The target was a VOC domain-containing protein from Alphaproteobacteria, possibly a single domain of it, and the starting design was a 77-residue minibinder.

Target sequence: MGTRRAMPVLQVSDVRASAAFYERAGFYCGGQWAEDEDVFFAIVQRGEVTLGLQLLREPLRVNTHWAAYIYVDDAEALRQEFTEAGLSPTEMNRPQHYGCIDFDIRDPDGHLIAFGQSLDPTPGPGLGPNQGKG

Starting design: MRRFVRRVPSKKRSPRERIRLYQEERREVAEEIAELVEENPELDDEVREELLHLYGFLDALAIIIPIMRRRYGLAAR

Structure prediction before any mutation:
Amino acid sequence: MGTRRAMPVLQVSDVRASAAFYERAGFYCGGQWAEDEDVFFAIVQRGEVTLGLQLLREPLRVNTHWAAYIYVDDAEALRQEFTEAGLSPTEMNRPQHYGCIDFDIRDPDGHLIAFGQSLDPTPGPGLGPNQGKG
Amino acid sequence: MRRFVRRVPSKKRSPRERIRLYQEERREVAEEIAELVEENPELDDEVREELLHLYGFLDALAIIIPIMRRRYGLAAR
């Protein structure tokens, strides 16, 4: 008996605008649901990650920090992609020891989304996880 | 992957009818998943990507249905 998958659901003021933002970030928006002309929910997907976008007409509550942390294979390449797309990603955060390097983007409603790459070094001849004084 | 927009006109359907349409959509997605898996036991990359998309739809509708029931003032179930 285990867990299966997670879908972060972000409350947004304008589902179409938010979906367009995430499409600039390389997500694919394959599903939108509307009643009359109001799109009240959408999903955007990139790789194995799906984000839900839920319309909320009330004042939004945005996390004081990350709304989601997304693991990626190559954070440096992705940050460059986002820079070229005009998403103004933050500077890369680079811990001096084992961990992740990561950066954030902020969506139109202020949700902070992190994209991180685990730097778990594969041991080589004569090397361990701590390759010296860190 | 095909962009999908489902429109449910509120003027023409009662709240209970709208919930039934979302429930039917979810059942159709579940059947689509089952058929895709049955027809593609090797789960190549294209099939896996389609399954991820379909699971996204399935999960979205599982979230949508209780949200809309609450908005419409309907009892659970």

All structures and binding effects described here were computed, not measured.

The binder's N-terminal strand paired with the target backbone from G30 to D36. Its first helix presented R18 and Y22 to target E35, while its second helix covered a hydrophobic patch of target W33, F40, F41 and I43 and placed D59 against target R5. Each candidate carried several replacements and was compared with the reference, the best design up to that point.

## Candidate 1

R6→A in the strand, with I67→F and R71→L in the second helix, was predicted to weaken binding. A6 retained the backbone pairing and the contact with target W33, but the bulkier F67 only grazed target Q54, against which isoleucine had packed. Position 71 went from marginal contact to none. Poorer fit at 67 may have contributed, and the starting design remained the reference.

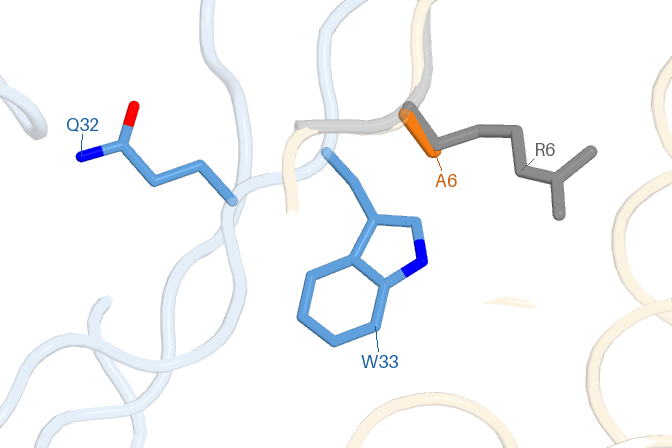
R6→A beside target Q32 and W33, with the old side chain in gray, the new one in orange and target residues in blue. Throughout, dashed lines are the polar contacts of just the one model drawn; only those that persist from model to model count as bonds in the text.

## Candidate 2

With V8→K in the strand and H53→Q and Y72→D in the second helix, computed binding went down sharply. Position 8 lost its backbone hydrogen bonds to target A34 and D36, and Q53 gave up histidine's packing and its hydrogen bond to target Q45. Tyrosine 72 had hydrogen-bonded to target E35; aspartate, shorter and of the same charge as E35, made no lasting contact.

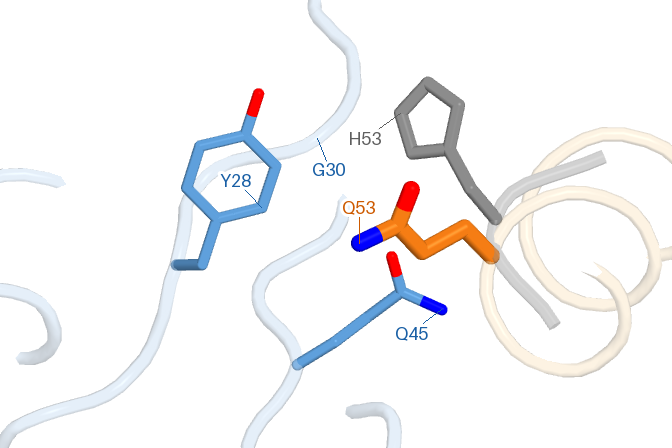
H53→Q near target Y28, G30 and Q45.

## Candidate 3

R6→I, Y22→F in the first helix and G56→T in the second were predicted to weaken binding greatly. I6 preserved arginine's contacts. F22 still packed on target W33 and F40 but lacked the hydroxyl that had bonded to target E35. T56 gained a hydrogen bond to target Q45 while binder L52 lost its own, suggesting that a side chain in place of glycine crowded this region.

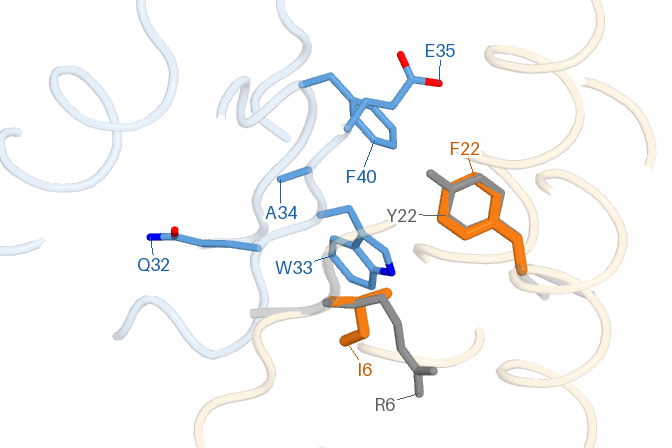
R6→I and Y22→F with target Q32, W33, A34, E35 and F40.

## Candidate 4

M1→G at the N terminus, with V5→P and V8→S in the strand, left computed binding about level. G1 left target Y28, P5 no longer packed on target Q32, and binder residues 6 and 8 lost their backbone pairing, consistent with proline's poor fit in strands. Added packing by the second helix may have compensated, but the reference was unchanged.

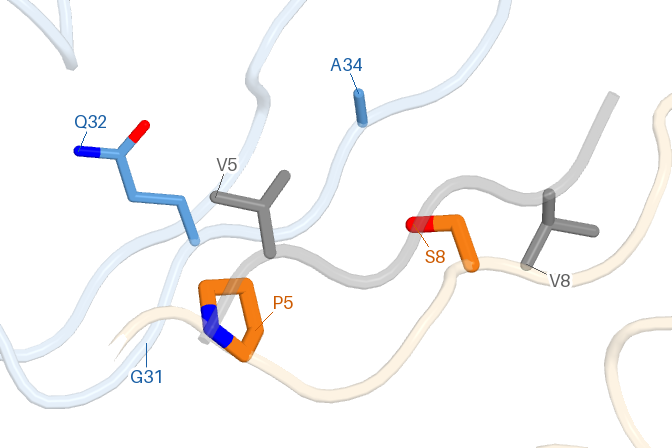
V8→S and V5→P near target G31, Q32 and A34, with the old binder laid onto the new pose.

## Candidate 5

R7→H and H53→L made little difference to predicted binding and were not retained. H7 packed on target E37 in place of arginine's salt bridge, and L53 could not hydrogen-bond to target Q45. Arginine had also placed a positive charge near target R16, so relief of that repulsion may have offset the losses.

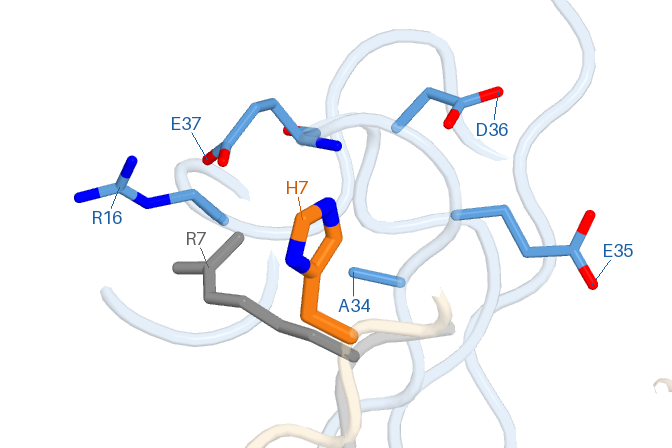
R7→H among target R16, A34, E35, D36 and E37.

## Candidate 6

Computed binding went down with V5→I, R6→Y and, in the second helix, I64→L. All kept their predecessors' contacts, including those of position 64 with target W33, F40 and F41. Elsewhere, binder R7 lost its salt bridge and binder Y55 and F57 lost some packing. The contacts did not reveal which replacement was responsible.

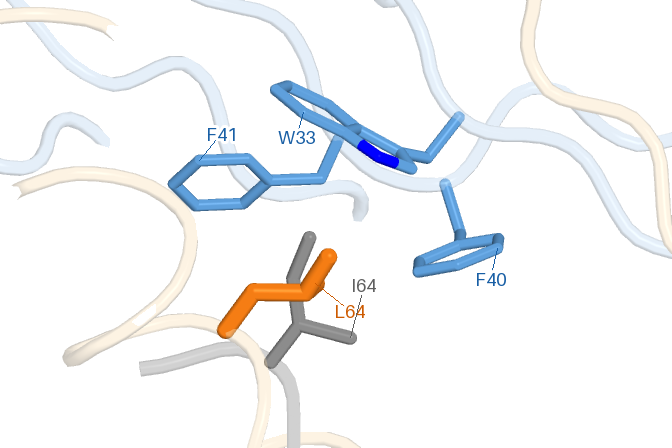
I64→L against target W33, F40 and F41.

## Candidate 7

The second-helix pair Y55→V and D59→E was predicted to weaken binding. The longer E59 maintained the salt bridge to target R5, but V55 scarcely reached that residue. A tyrosine ring offers a broad surface for an arginine to lie against, and the small, branched valine probably could not supply it.

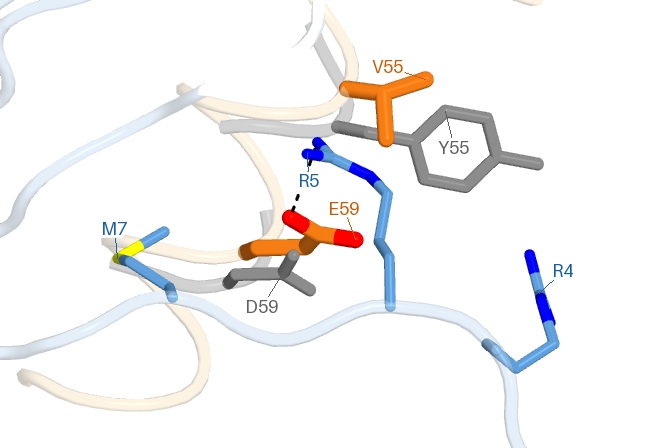
D59→E and Y55→V beside target R4, R5 and M7.

## Candidate 8

When Y55→K was combined with L61→V in the same helix, computed binding again went down. Lysine exchanged packing on target R5 for a like charge next to it, a plausible penalty. The smaller V61 still touched target W33, while farther away binder R6 lost its backbone pairing.

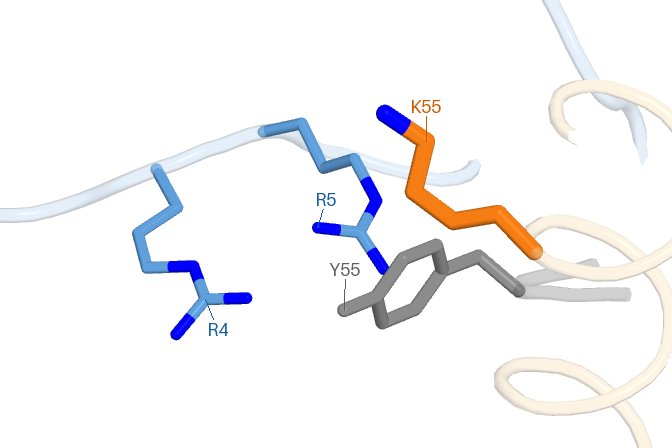
Y55→K beside target R4 and R5.

## Candidate 9

F4→P and V8→T in the strand, with F57→I in the second helix, left predicted binding essentially unchanged. Proline, which has no backbone NH, lost the pairing with target G30 and Q32, and T8 lost that with target A34 and D36. I57 kept only target W33 from phenylalanine's wider footprint. The contacts did not explain why these losses cost so little, and the reference stood.

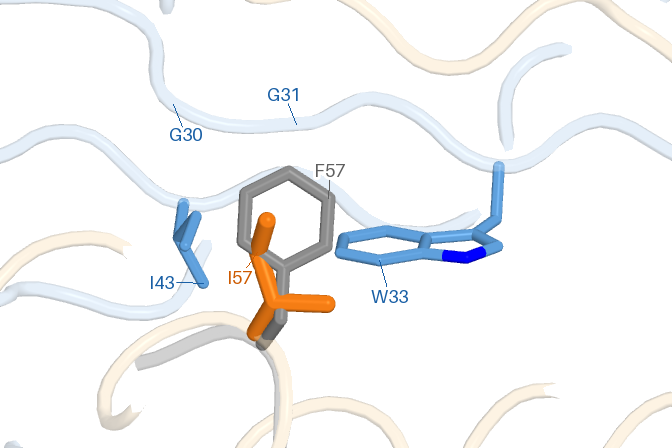
F57→I with target G30, G31, W33 and I43.

## Candidate 10

The loop replacements R2→S and S10→M, together with Y22→M, were predicted to weaken binding severely. S2 lost the backbone bond to target Y28, and M10 traded serine's hydrogen bonds to target D36 for packing on target E35. M22, with neither ring nor hydroxyl, lost target F40 and E35 and only brushed target W33. A new salt bridge from binder R71 to target E35 was evidently insufficient.

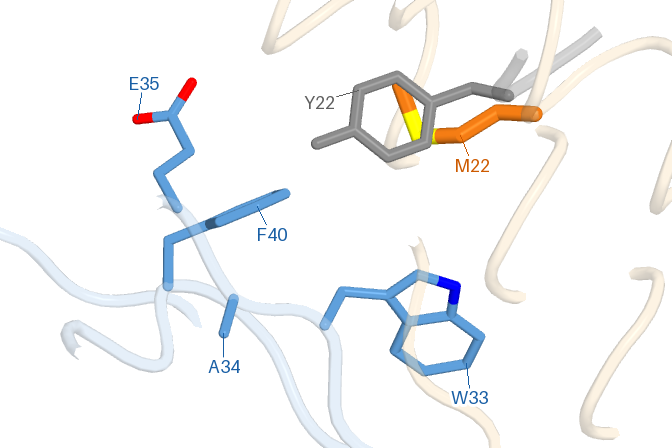
Y22→M near target W33, A34, E35 and F40.

## Candidate 11

Computed binding went down steeply with R7→E, Y22→K and the second-helix replacement I63→L. E7 brought a negative charge to the acidic target loop at D36 and E37, and the hydrogen bonds from binder residues 7, 8 and 10 to target D36 disappeared. K22 reproduced neither tyrosine's packing nor its bond to target E35. L63 shifted from target F41 to target M7.

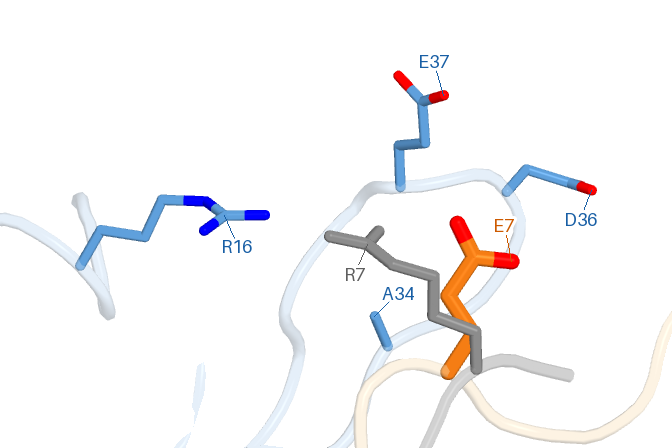
R7→E among target R16, A34, D36 and E37.

## Candidate 12

F4→Y and H53→Q were predicted to strengthen binding, and this candidate became the reference. Y4 kept the backbone pairing with target G30 and Q32, and neighboring binder R3 gained packing on target Y28. Q53 made only slight contact where histidine had packed and hydrogen-bonded, so the contacts offered no clear explanation. H53→Q had also appeared in candidate 2, suggesting that the drop there owed more to the accompanying replacements.

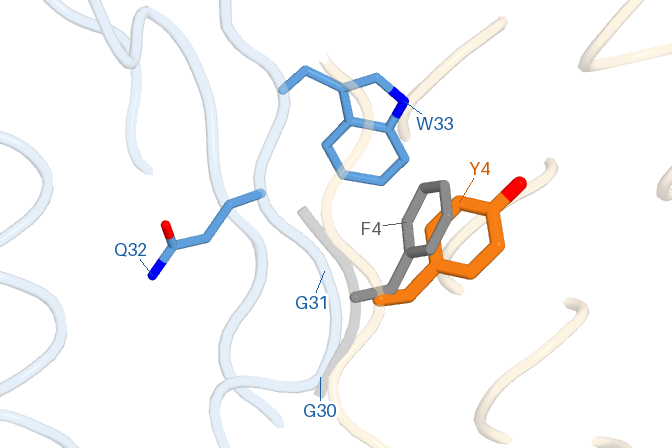
F4→Y along target G30, G31, Q32 and W33.

## Candidate 13

With R6→F, S10→T and, in the second helix, L52→I, computed binding went up, and all three were carried forward. F6 preserved the strand pairing and set an aromatic ring against target W33. T10 kept the hydrogen bonds to target D36 and added packing on target E35 and D36, plausibly through its extra methyl group. I52 retained the backbone bond to target Q45 and packed on target E48. Since tyrosine at 6 had accompanied a decline, aromatic character alone could not be credited.

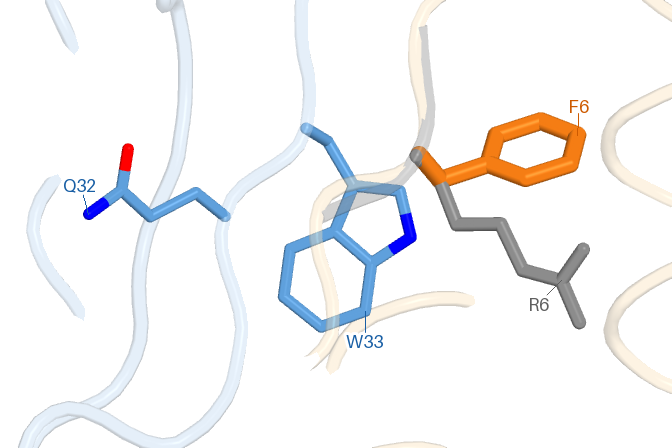
R6→F beside target Q32 and W33.

## Candidate 14

F6→M and Y22→I were predicted to weaken binding, leaving candidate 13 as the reference. M6 made the same contacts as phenylalanine. I22, however, lost the hydrogen bond to target E35 and the packing on target F40, and binder E25 no longer bonded to target W33. The short aliphatic side chain probably could not span the site as tyrosine had.

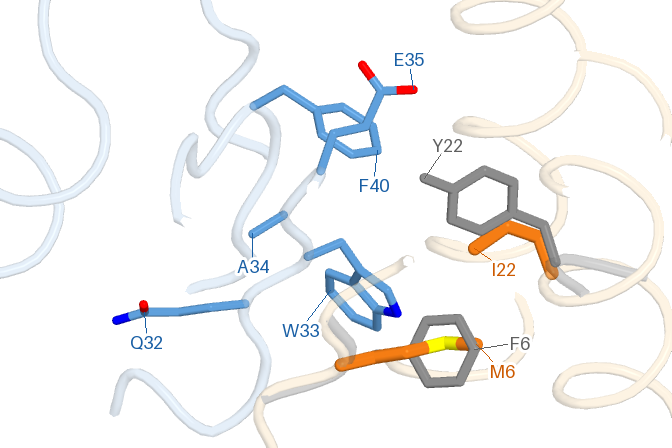
F6→M and Y22→I with target Q32, W33, A34, E35 and F40.

## Candidate 15

Computed binding went up with the loop replacements M1→S and P9→N together with F57→I, giving a new reference. S1 maintained contact with target Y28, and N9, like proline, hardly touched target D36. I57 again packed only on target W33, while binder Y4 gained packing on target G31 and W33 and lost its backbone bond to target G30. The smaller isoleucine may have made room for the tyrosine, an arrangement unavailable with proline at 4 in candidate 9.

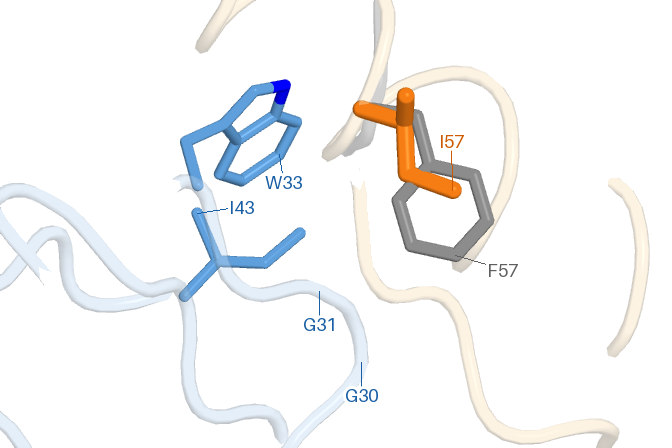
F57→I with target G30, G31, W33 and I43.

## Candidate 16

Y4→K, the loop replacement S14→T and I67→L were predicted to weaken binding and were not kept. K4 held the backbone pairing with target Q32 but lost the ring's packing on target G31 and W33, and binder Q53 lost contact with target G30. Position 14 stayed outside the interface and L67 still packed on target Q54, making position 4 the likeliest cause.

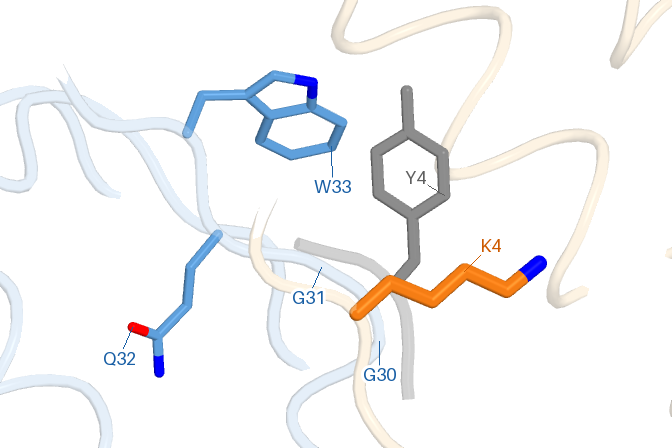
Y4→K along target G30, G31, Q32 and W33.

## Candidate 17

K12→G in a loop, with L61→E and M68→K in the second helix, sent computed binding far down. The binder adopted a different pose. Position 12 had no stable target contact before or after, but L61 had packed on target W33 and M68 on target E35 and F40, and neither successor engaged the target. Burying charges against this aromatic patch was probably too costly.

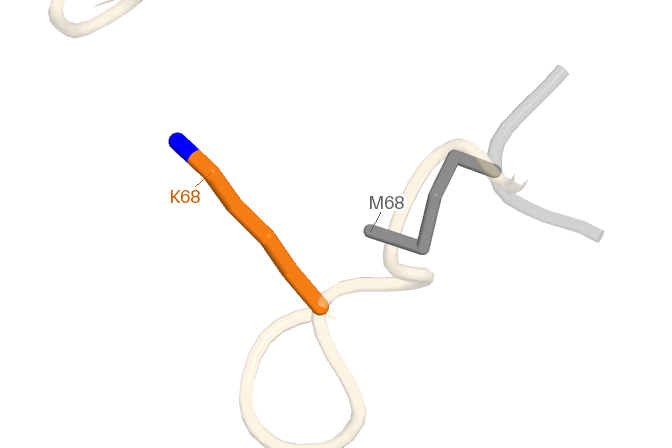
M68→K, with the old binder laid onto the new pose and no target residue close enough to be drawn.

## The final design and the target's preferences

Candidate 15 was the best design overall, with a confidently modelled interface and predicted binding far stronger than at the start. It carried M1→S, F4→Y, R6→F, P9→N, S10→T, L52→I, H53→Q and F57→I.

Final design: SRRYVFRVNTKKRSPRERIRLYQEERREVAEEIAELVEENPELDDEVREELIQLYGILDALAIIIPIMRRRYGLAAR

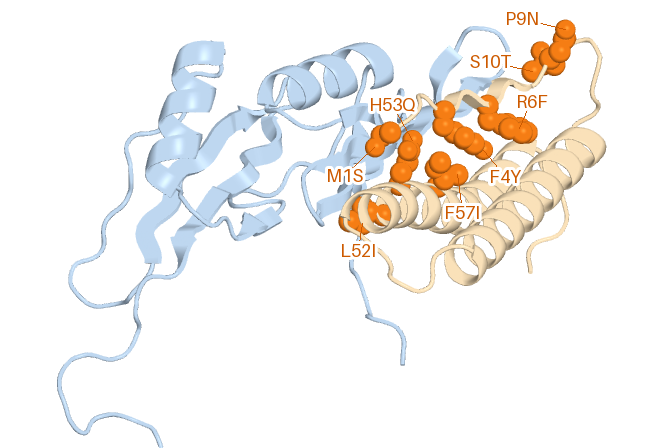
The final complex, with the target in pale blue, the binder in pale orange and side chains that differ from the start as orange spheres.

Because replacements were never made singly, preferences at individual positions remained inferences. The predictions favored a binder strand paired with target Q32, A34 and D36, with Y4 and F6 against target W33 and a small hydroxyl side chain at 10 bonding to target D36. They also favored a nonpolar helical face, formed by I57, A60, L61, I63, I64 and M68, over target W33, F40 and F41. Around this core, binder R18 and Y72 bonded to target E35, while Y55 and D59 supplied a ring and a negative charge for target R5. Tyrosine was preferred at 22: every substitute accompanied weaker predicted binding, although in the final model it retained only its packing on target F40.

The predictions disfavored charges at binder positions 61 and 68, acidic residues at 7 or 72 near the target's acidic E35 to E37 stretch, and lysine at 55 beside target R5 or in place of the ring at 4.